Target, an adenosylmethionine decarboxylase from a TACK group archaeon: MNSEIRPKEVQIIAELYDVTEKEILDSPELMRKFLLEVAGAASEGAFHVHVHEFEPYGLSGFLMTGDGYVAIHTWPEHCYATVNIVSFSNPEWPWTVYKVVAGLLKPRQQNAVEIKSGLDFS

Starting nanobody (VHH): QVQLQESGGGLVQPGGSLRLSCAASGRIDNVLTSSWFRQAPGKEREFVAVALGLKGATFYADSVQGRFTVSRDDAKNTVYLQMNSLKPEDTAVYYCAISAIIEENSSKQYWGQGTQVTVSA

Predicted structure:
């Protein structure tokens, strides 16, 4: 079994194009509920959610937990969002969260990249 | 001290159906998600399905998409999993989980004890 090498951090960086659930992209209240439900789907314990509003459109949403964090930035006028998902503990966690994020926003096209860090300490 | 208890598991032939239920022993307020996981012998626990409050959204693992349906009844703190077109690879112990806000900035996951589902010819 070759399962002893685990990264210290796994990150997903993604773009979501043609987001069909458009209301979430420009409602601070829906974005907050979105991030809370992401936290509930992926982890337990203490969390912090913050949503920043831009003029005339767009939000930045942040979720911090003990196991990792999520940042999302929206361009509602383009039905577009970027998302960063980072785990400090479970390397499967970012993909689990990503499935939830993408499933809630329902983009018609998406691109995602995984980055694993801290492999040389094993 | 709320406990979750699954029911509805059992032995079924391939192609068959089962409906799992999960009930809480007490009230859980501020539910965020209601989920199902499963664990086959010798494997890690894996995600099966989740029901969210936001827009009534549901997600499924690729392996069960189109065959399983998750639902929740927050008034009863009950979670359901309808499993259709069952395959031998669906054999596992199935666990329900409910995530809820317990303080202004904290959540808790409640877990059931599991119910066995066995699909064999």

The site on the target combines helical surface, including Arg32 to Glu37 and Lys99 to Leu104, with a loop around Gly40 and a strand running from Ala46 to Val49. The nanobody's CDR1 and CDR2 loops start out mainly against the helices, and CDR3 lies along the strand. Residues are numbered sequentially along each chain, not by an antibody scheme.

None of these nanobodies has been made or tested, so every structure and binding effect here is a prediction. Each mutant is compared with the parent sequence, meaning the best design up to that point.

## Proline and asparagine in CDR3

What do S106P and Q109N do together? The mutant scores far below the parent sequence, and the model cannot place it reliably. The binder's Ser106 only grazes the target strand, while its Gln109 touches the target's Glu44 and hydrogen-bonds to it through the backbone. Proline may distort the loop where it pairs with the strand, though the shorter asparagine could share the blame.

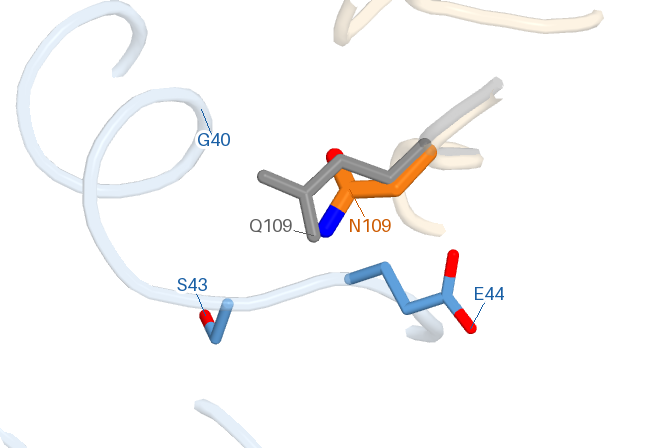
Q109N near target Gly40, Ser43 and Glu44, with the mutant laid onto the parent's pose; the old side chain is gray, the new one orange and the target's residues blue. The close-ups each come from a single predicted structure, whose polar contacts are dashed; the text goes by what most predictions agree on, which may be fewer bonds.

## Arginine at 32

How does L32R in CDR1 fare? Predicted affinity falls sharply. The binder's Leu32 rests against the target's Leu36 and Gly40, and with arginine there is no dependable pose. A long, charged side chain is probably a poor match for this nonpolar patch.

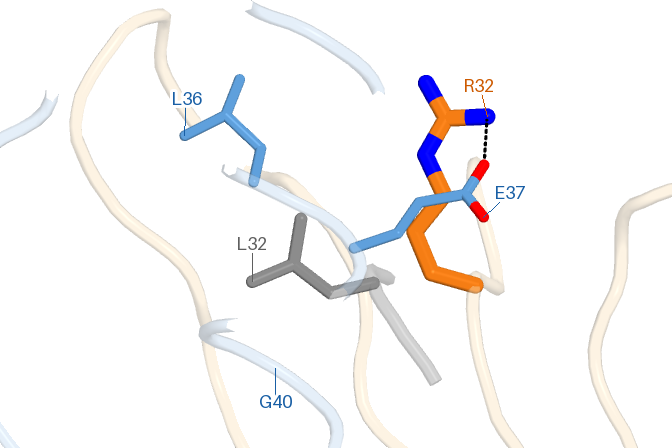
L32R beside target Leu36, Glu37 and Gly40.

## Branched side chains at 52 and 107

What about L52V in CDR2 with S107I in CDR3? The pair is predicted to be neutral, so the parent sequence stays. The binder's Ile107 keeps serine's backbone bond to the target's Gly45 and adds contact with Ala39 and Glu44. Its residue 52 trades the target's Leu104 for Glu37, and neighbors in CDR1 and CDR2 lose contacts. The gains and losses may simply cancel.

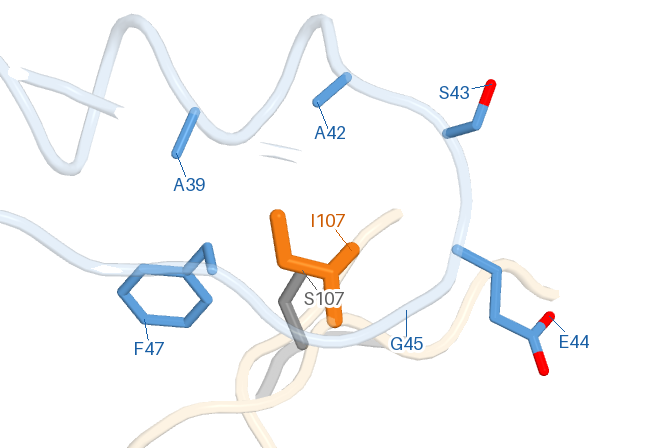
S107I among target Ala39, Ala42, Ser43, Glu44, Gly45 and Phe47.

## Alanine at 107

Does S107A make a difference by itself? It does: the mutant outperforms the parent sequence in silico and replaces it. The binder's residue 107 still touches the target's Phe47, but its backbone bond moves from Gly45 to Phe47. Elsewhere, the binder's Glu104 gains a salt bridge with the target's Arg32, and its Phe37 and Val50 reach the target's Ala42 and Ala41. A small nonpolar side chain seems to let CDR3 settle differently along the strand.

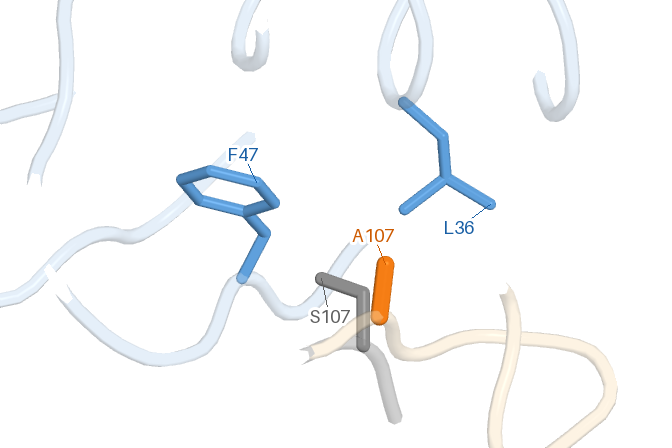
S107A by target Leu36 and Phe47, with the old binder laid onto the new pose.

## Mutations in all three loops

What happens with L32R, V50S, E104D and A107H? This mutant is much less likely to bind, by the model, and has no trustworthy pose. Its changes put at risk the binder's Val50 contact with target Ala41, the Glu104 salt bridge to target Arg32 and the fit of Ala107 against target Phe47. L32R was damaging alone, however, so the others cannot be judged.

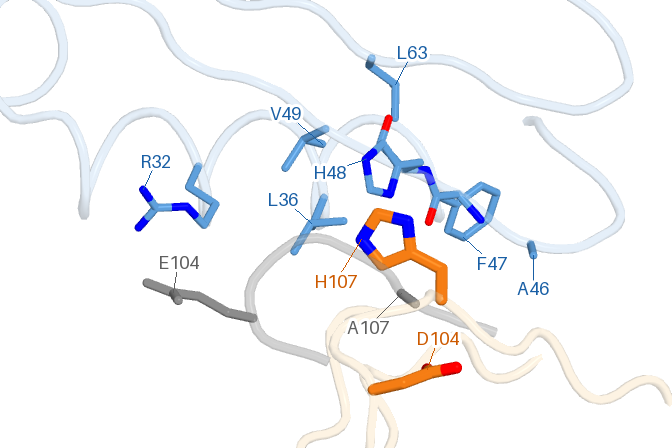
A107H and E104D near target Arg32, Leu36, Ala46 to Val49 and Leu63, with the mutant laid onto the parent's pose.

## Changes in CDR1 and CDR3

How do T33S, S34M, I102D and S106T combine? They are predicted to be deleterious. The binder's Ser33 hydrogen-bonds to the backbone of target Gly40 but gives up threonine's contact with Glu37. Its Thr106 leans on target His48, while positions 34 and 102 make no lasting target contact before or after. These small shifts do not clearly explain the drop.

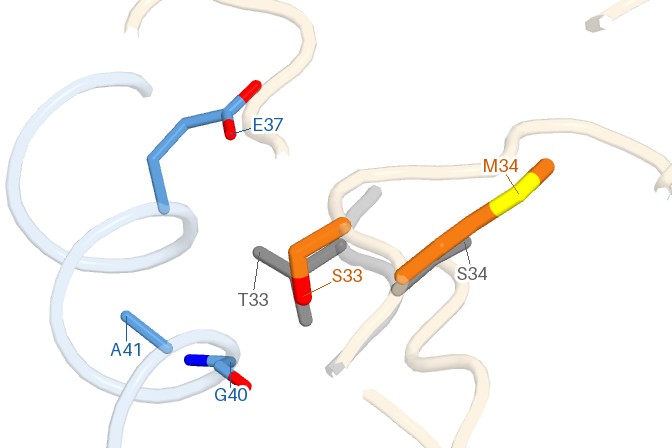
T33S and S34M near target Glu37, Gly40 and Ala41.

## Positions 54 and 105

What comes of pairing L54R with N105V? The mutant underperforms badly in silico, with no reliable placement. In the parent sequence, the binder's Leu54 touches target Leu104, and its Asn105 bonds to target Arg32, His48 and Val49. Arginine brings charge to a nonpolar contact and valine has no polar side-chain group, so either could contribute.

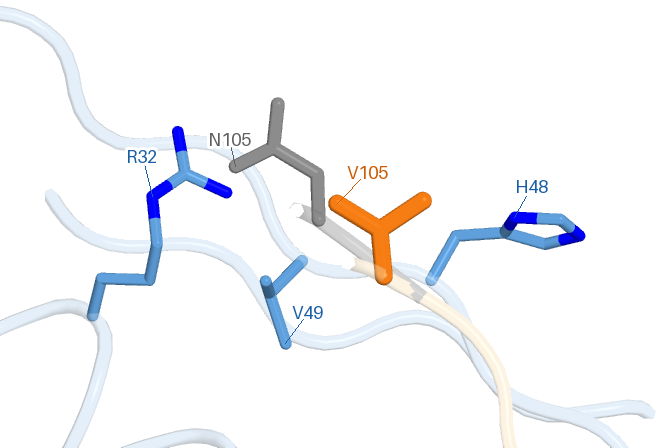
N105V beside target Arg32, His48 and Val49.

## Larger residues in CDR2

What is the effect of V50L and F59W? Predicted affinity falls. The binder's Phe59 nestles against the target's Val100, Gly103 and Leu104, whereas Trp59 leaves them for Lys99. Its Leu50 only brushes target Ala41, which valine contacted well. The whole pose shifts, suggesting that at least one of these spots has little spare room.

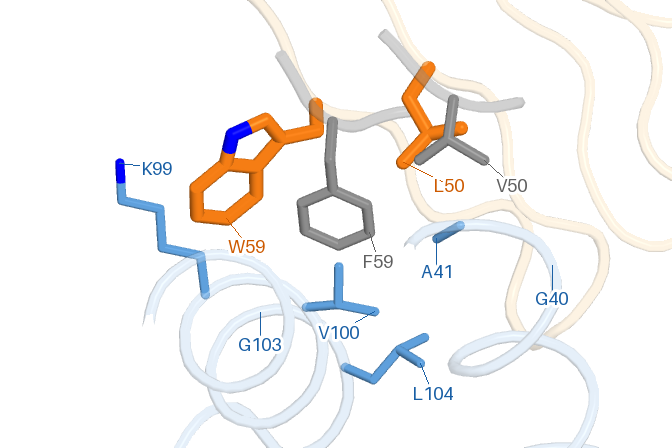
F59W and V50L with target Gly40, Ala41, Lys99, Val100, Gly103 and Leu104.

## Rearranging charge

How does the model treat L32K, S35R, G53S and E104L? It scores the mutant far below the parent sequence and finds no convincing pose. The binder's Leu32, which lay against target Lys33, Leu36 and Glu37, again becomes positive, and its Leu104 cannot form a salt bridge with target Arg32. Both are plausible causes, but the changes at 35 and 53, near target Gly40 and Glu37, may matter too.

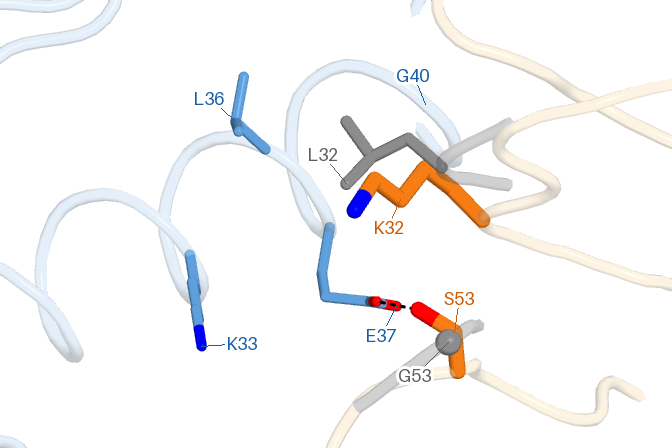
L32K and G53S near target Lys33, Leu36, Glu37 and Gly40.

## Lysine at 33

What does T33K do in CDR1? It is predicted to be strongly deleterious. The binder's Thr33 sits against the target's Glu37 and Gly40, and the mutant cannot be placed with confidence. Although lysine could in principle pair with that glutamate, it may be too long for a spot so near the target's backbone.

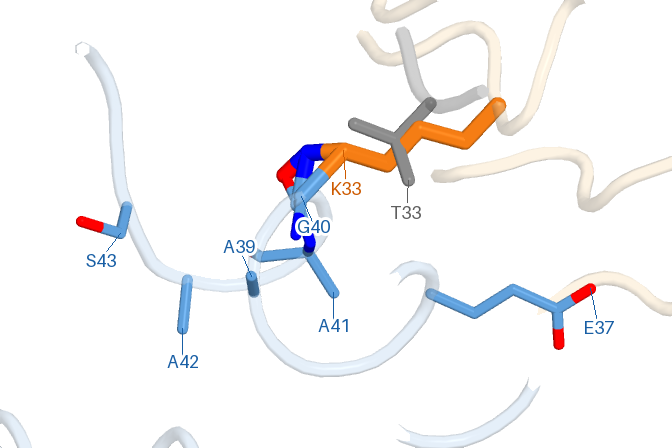
T33K by target Glu37 and Ala39 to Ser43.

## Conservative swaps at 55 and 106

Do K55R and S106T change anything? The mutant is more likely to bind, by the model, and becomes the parent sequence. The binder's Lys55 paired only with target Glu21, while Arg55 also reaches Glu23, perhaps because its broad charged tip spans the acidic patch more easily. Its Thr106 hydrogen-bonds to target His48, which serine hardly met. The salt bridge to target Arg32 is lost, and neither mutation can take sole credit for the net gain.

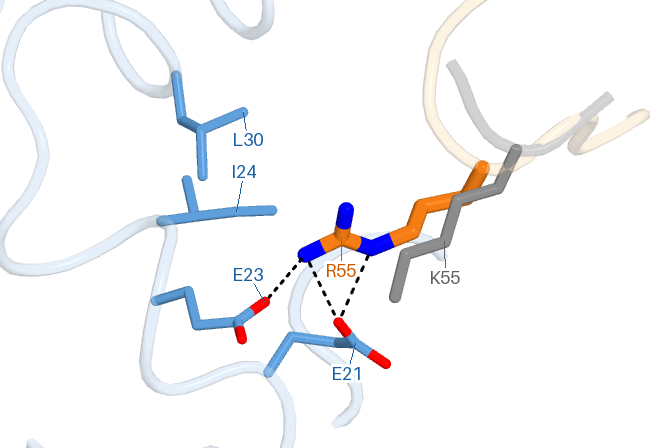
K55R near target Glu21, Glu23, Ile24 and Leu30.

## Aromatics in CDR2

Where do L32V, R55W, A57G and F59Y lead? Predicted affinity falls steeply. The binder's Trp55 spreads over target Ile24, Leu30, Lys33, Phe34 and Leu104, but the salt bridges to Glu21 and Glu23 are gone. Its Tyr59 bonds to the backbone of target Gly103 yet leaves Leu104, and both Val32 and Gly57 draw away from the target. The new nonpolar contact apparently cannot make up for what is lost.

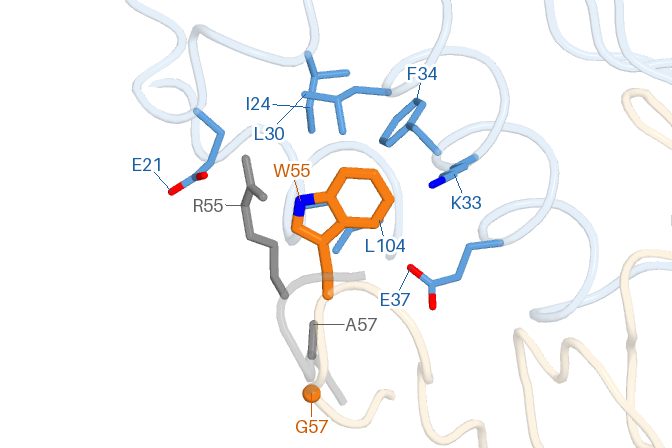
R55W and A57G with target Glu21, Ile24, Leu30, Lys33, Phe34, Glu37 and Leu104.

## Moving bulk between loops

What if L52A and G53S come with S99F and A100I? The mutant scores well below the parent sequence, by a wide margin, and its pose is uncertain. The binder's Leu52 had touched target Glu37 and Leu104, which alanine may be too short to reach. Its Ser99 only skimmed target Gly40 and Phe47, so phenylalanine could crowd that space. No single cause can be isolated.

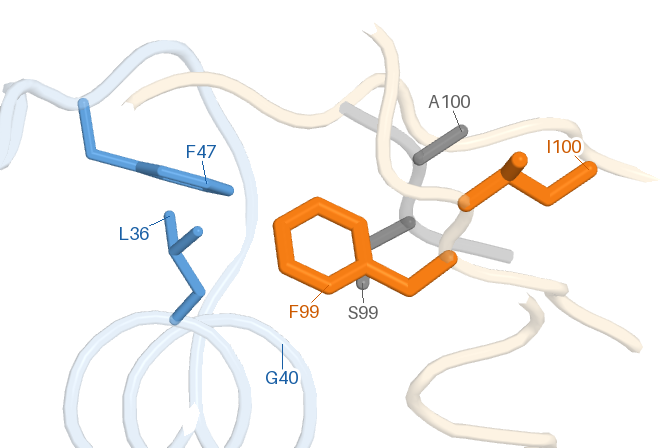
S99F and A100I near target Leu36, Gly40 and Phe47.

## Charges and a tyrosine

How do G53E, I101R, N105D and K108Y perform? Together they outperform the parent sequence in silico, and all are carried forward. The binder's Glu53 keeps glycine's backbone bond to target Glu37 and adds a salt bridge with Lys33, despite sitting near Glu37's like charge. In CDR3, Arg101 reaches target Leu36, and Tyr108 lies on target Gly45 and Ala46, which lysine scarcely touched.

The binder's Asp105 keeps the backbone pairing with target Val49 but loses asparagine's bonds to Arg32 and His48. Its Thr106 also lets go of His48, while its Glu104 regains the salt bridge to Arg32. Better charge matching on the helix may be part of the benefit.

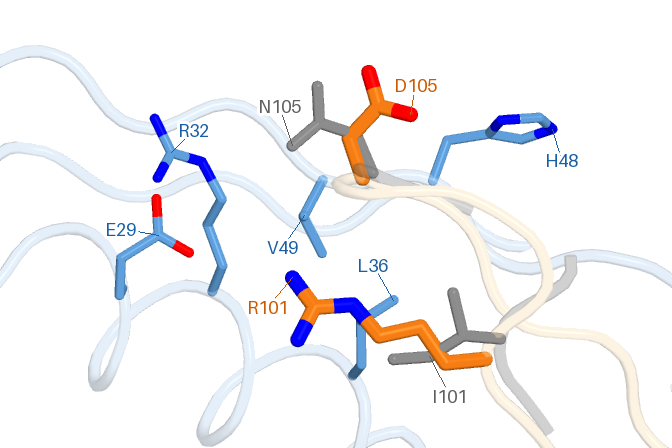
N105D and I101R near target Glu29, Arg32, Leu36, His48 and Val49.

## Rings in each loop

What follows from T33P, L54Y, R101K and D105F? The model finds this mutant far less likely to bind. The binder's Tyr54 abandons leucine's contacts with target Lys33 and Phe34 for Ile24, Glu37 and Leu104, and its Lys101 no longer holds target Leu36. Its Pro33 adds contact with target Gly40 and its Phe105 with Arg32, but salt bridges to target Arg32 and Glu23 disappear. The lost charge pairs may account for some of the decline.

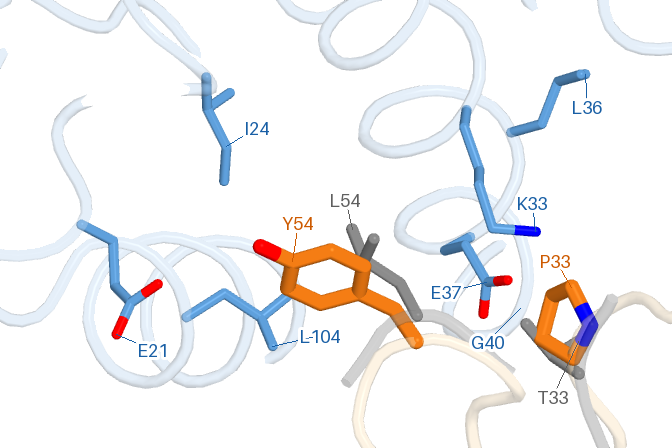
L54Y and T33P with target Glu21, Ile24, Lys33, Leu36, Glu37, Gly40 and Leu104.

## Arginine at 54

What does L54R do alone? It underperforms the parent sequence in silico. The binder's Arg54 loses leucine's contact with target Phe34 and its backbone bond to Glu37, and puts a positive charge beside Lys33. The neighboring Glu53 also loses its salt bridge to that lysine, so repulsion and poorer nonpolar contact are both likely factors.

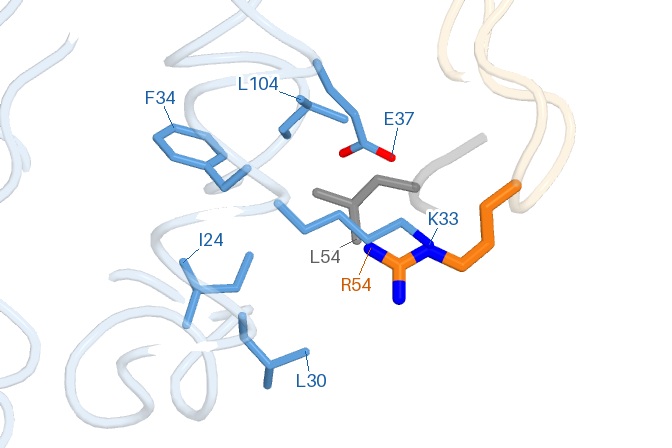
L54R among target Ile24, Leu30, Lys33, Phe34, Glu37 and Leu104.

## Valine at 33

How does T33V, a swap of hydroxyl for methyl, turn out? Predicted affinity falls sharply, and no dependable pose emerges. The binder's Thr33 touches target Glu37 but makes no hydrogen bond to the target in this parent sequence, so the contacts do not explain the result. The hydroxyl may help shape CDR1 or keep a polar spot hydrated.

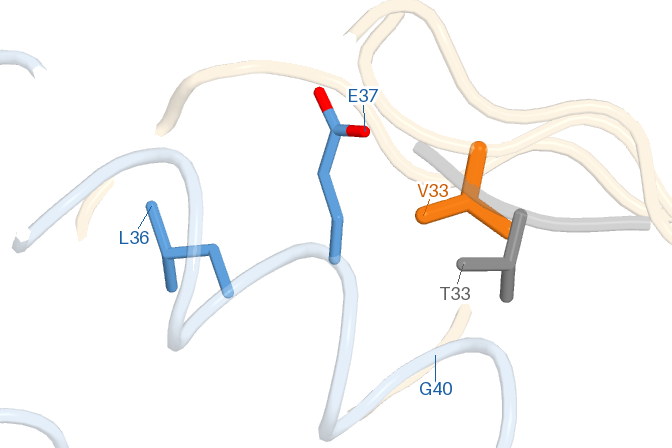
T33V beside target Leu36, Glu37 and Gly40.

## What this target wants

The best design carries G53E, K55R, I101R, N105D, S106T, S107A and K108Y. It scores far above the starting nanobody, and its interface is predicted with confidence.

Its sequence: QVQLQESGGGLVQPGGSLRLSCAASGRIDNVLTSSWFRQAPGKEREFVAVALELRGATFYADSVQGRFTVSRDDAKNTVYLQMNSLKPEDTAVYYCAISARIEEDTAYQYWGQGTQVTVSA

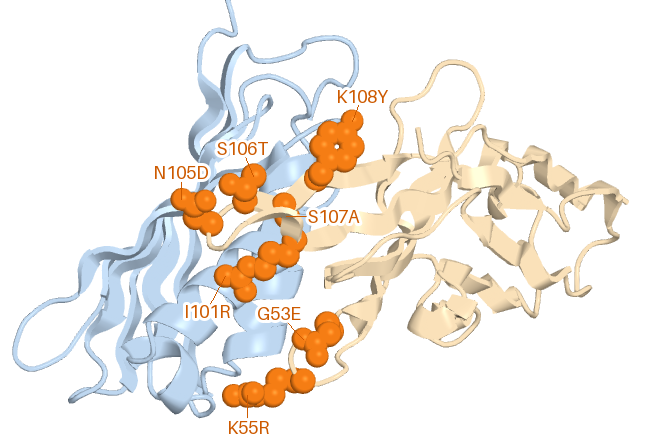
The final complex, with the target pale blue, the binder pale orange and side chains that differ from the start as orange spheres.

On the target's helices, the predictions favor well-fitted nonpolar side chains: the binder's Leu32 against Leu36, its Leu52 against Leu104, its Leu54 against Phe34, and its Phe59 over Val100 and Gly103. Threonine is preferred at binder position 33. Around this core they favor complementary charges, with the binder's Arg55 facing Glu21 and Glu23, its Glu53 facing Lys33, and its Glu104 facing Arg32. The binder's framework adds salt bridges from Glu44 to target Arg6 and from Asp62 to target Lys99.

Along the target's strand, the predictions favor a CDR3 whose backbone at 105, 107 and 109 pairs with Val49, Phe47 and Gly45. Alanine at 107 has the most direct support, since the other retained mutations came in groups.

The clearest things to avoid in the binder are arginine at 32 or 54 and lysine or valine at 33. With less certainty, the predictions also disfavor proline at 106, extra bulk at 50 and 59, and trading the positive charge at 55 for an aromatic ring.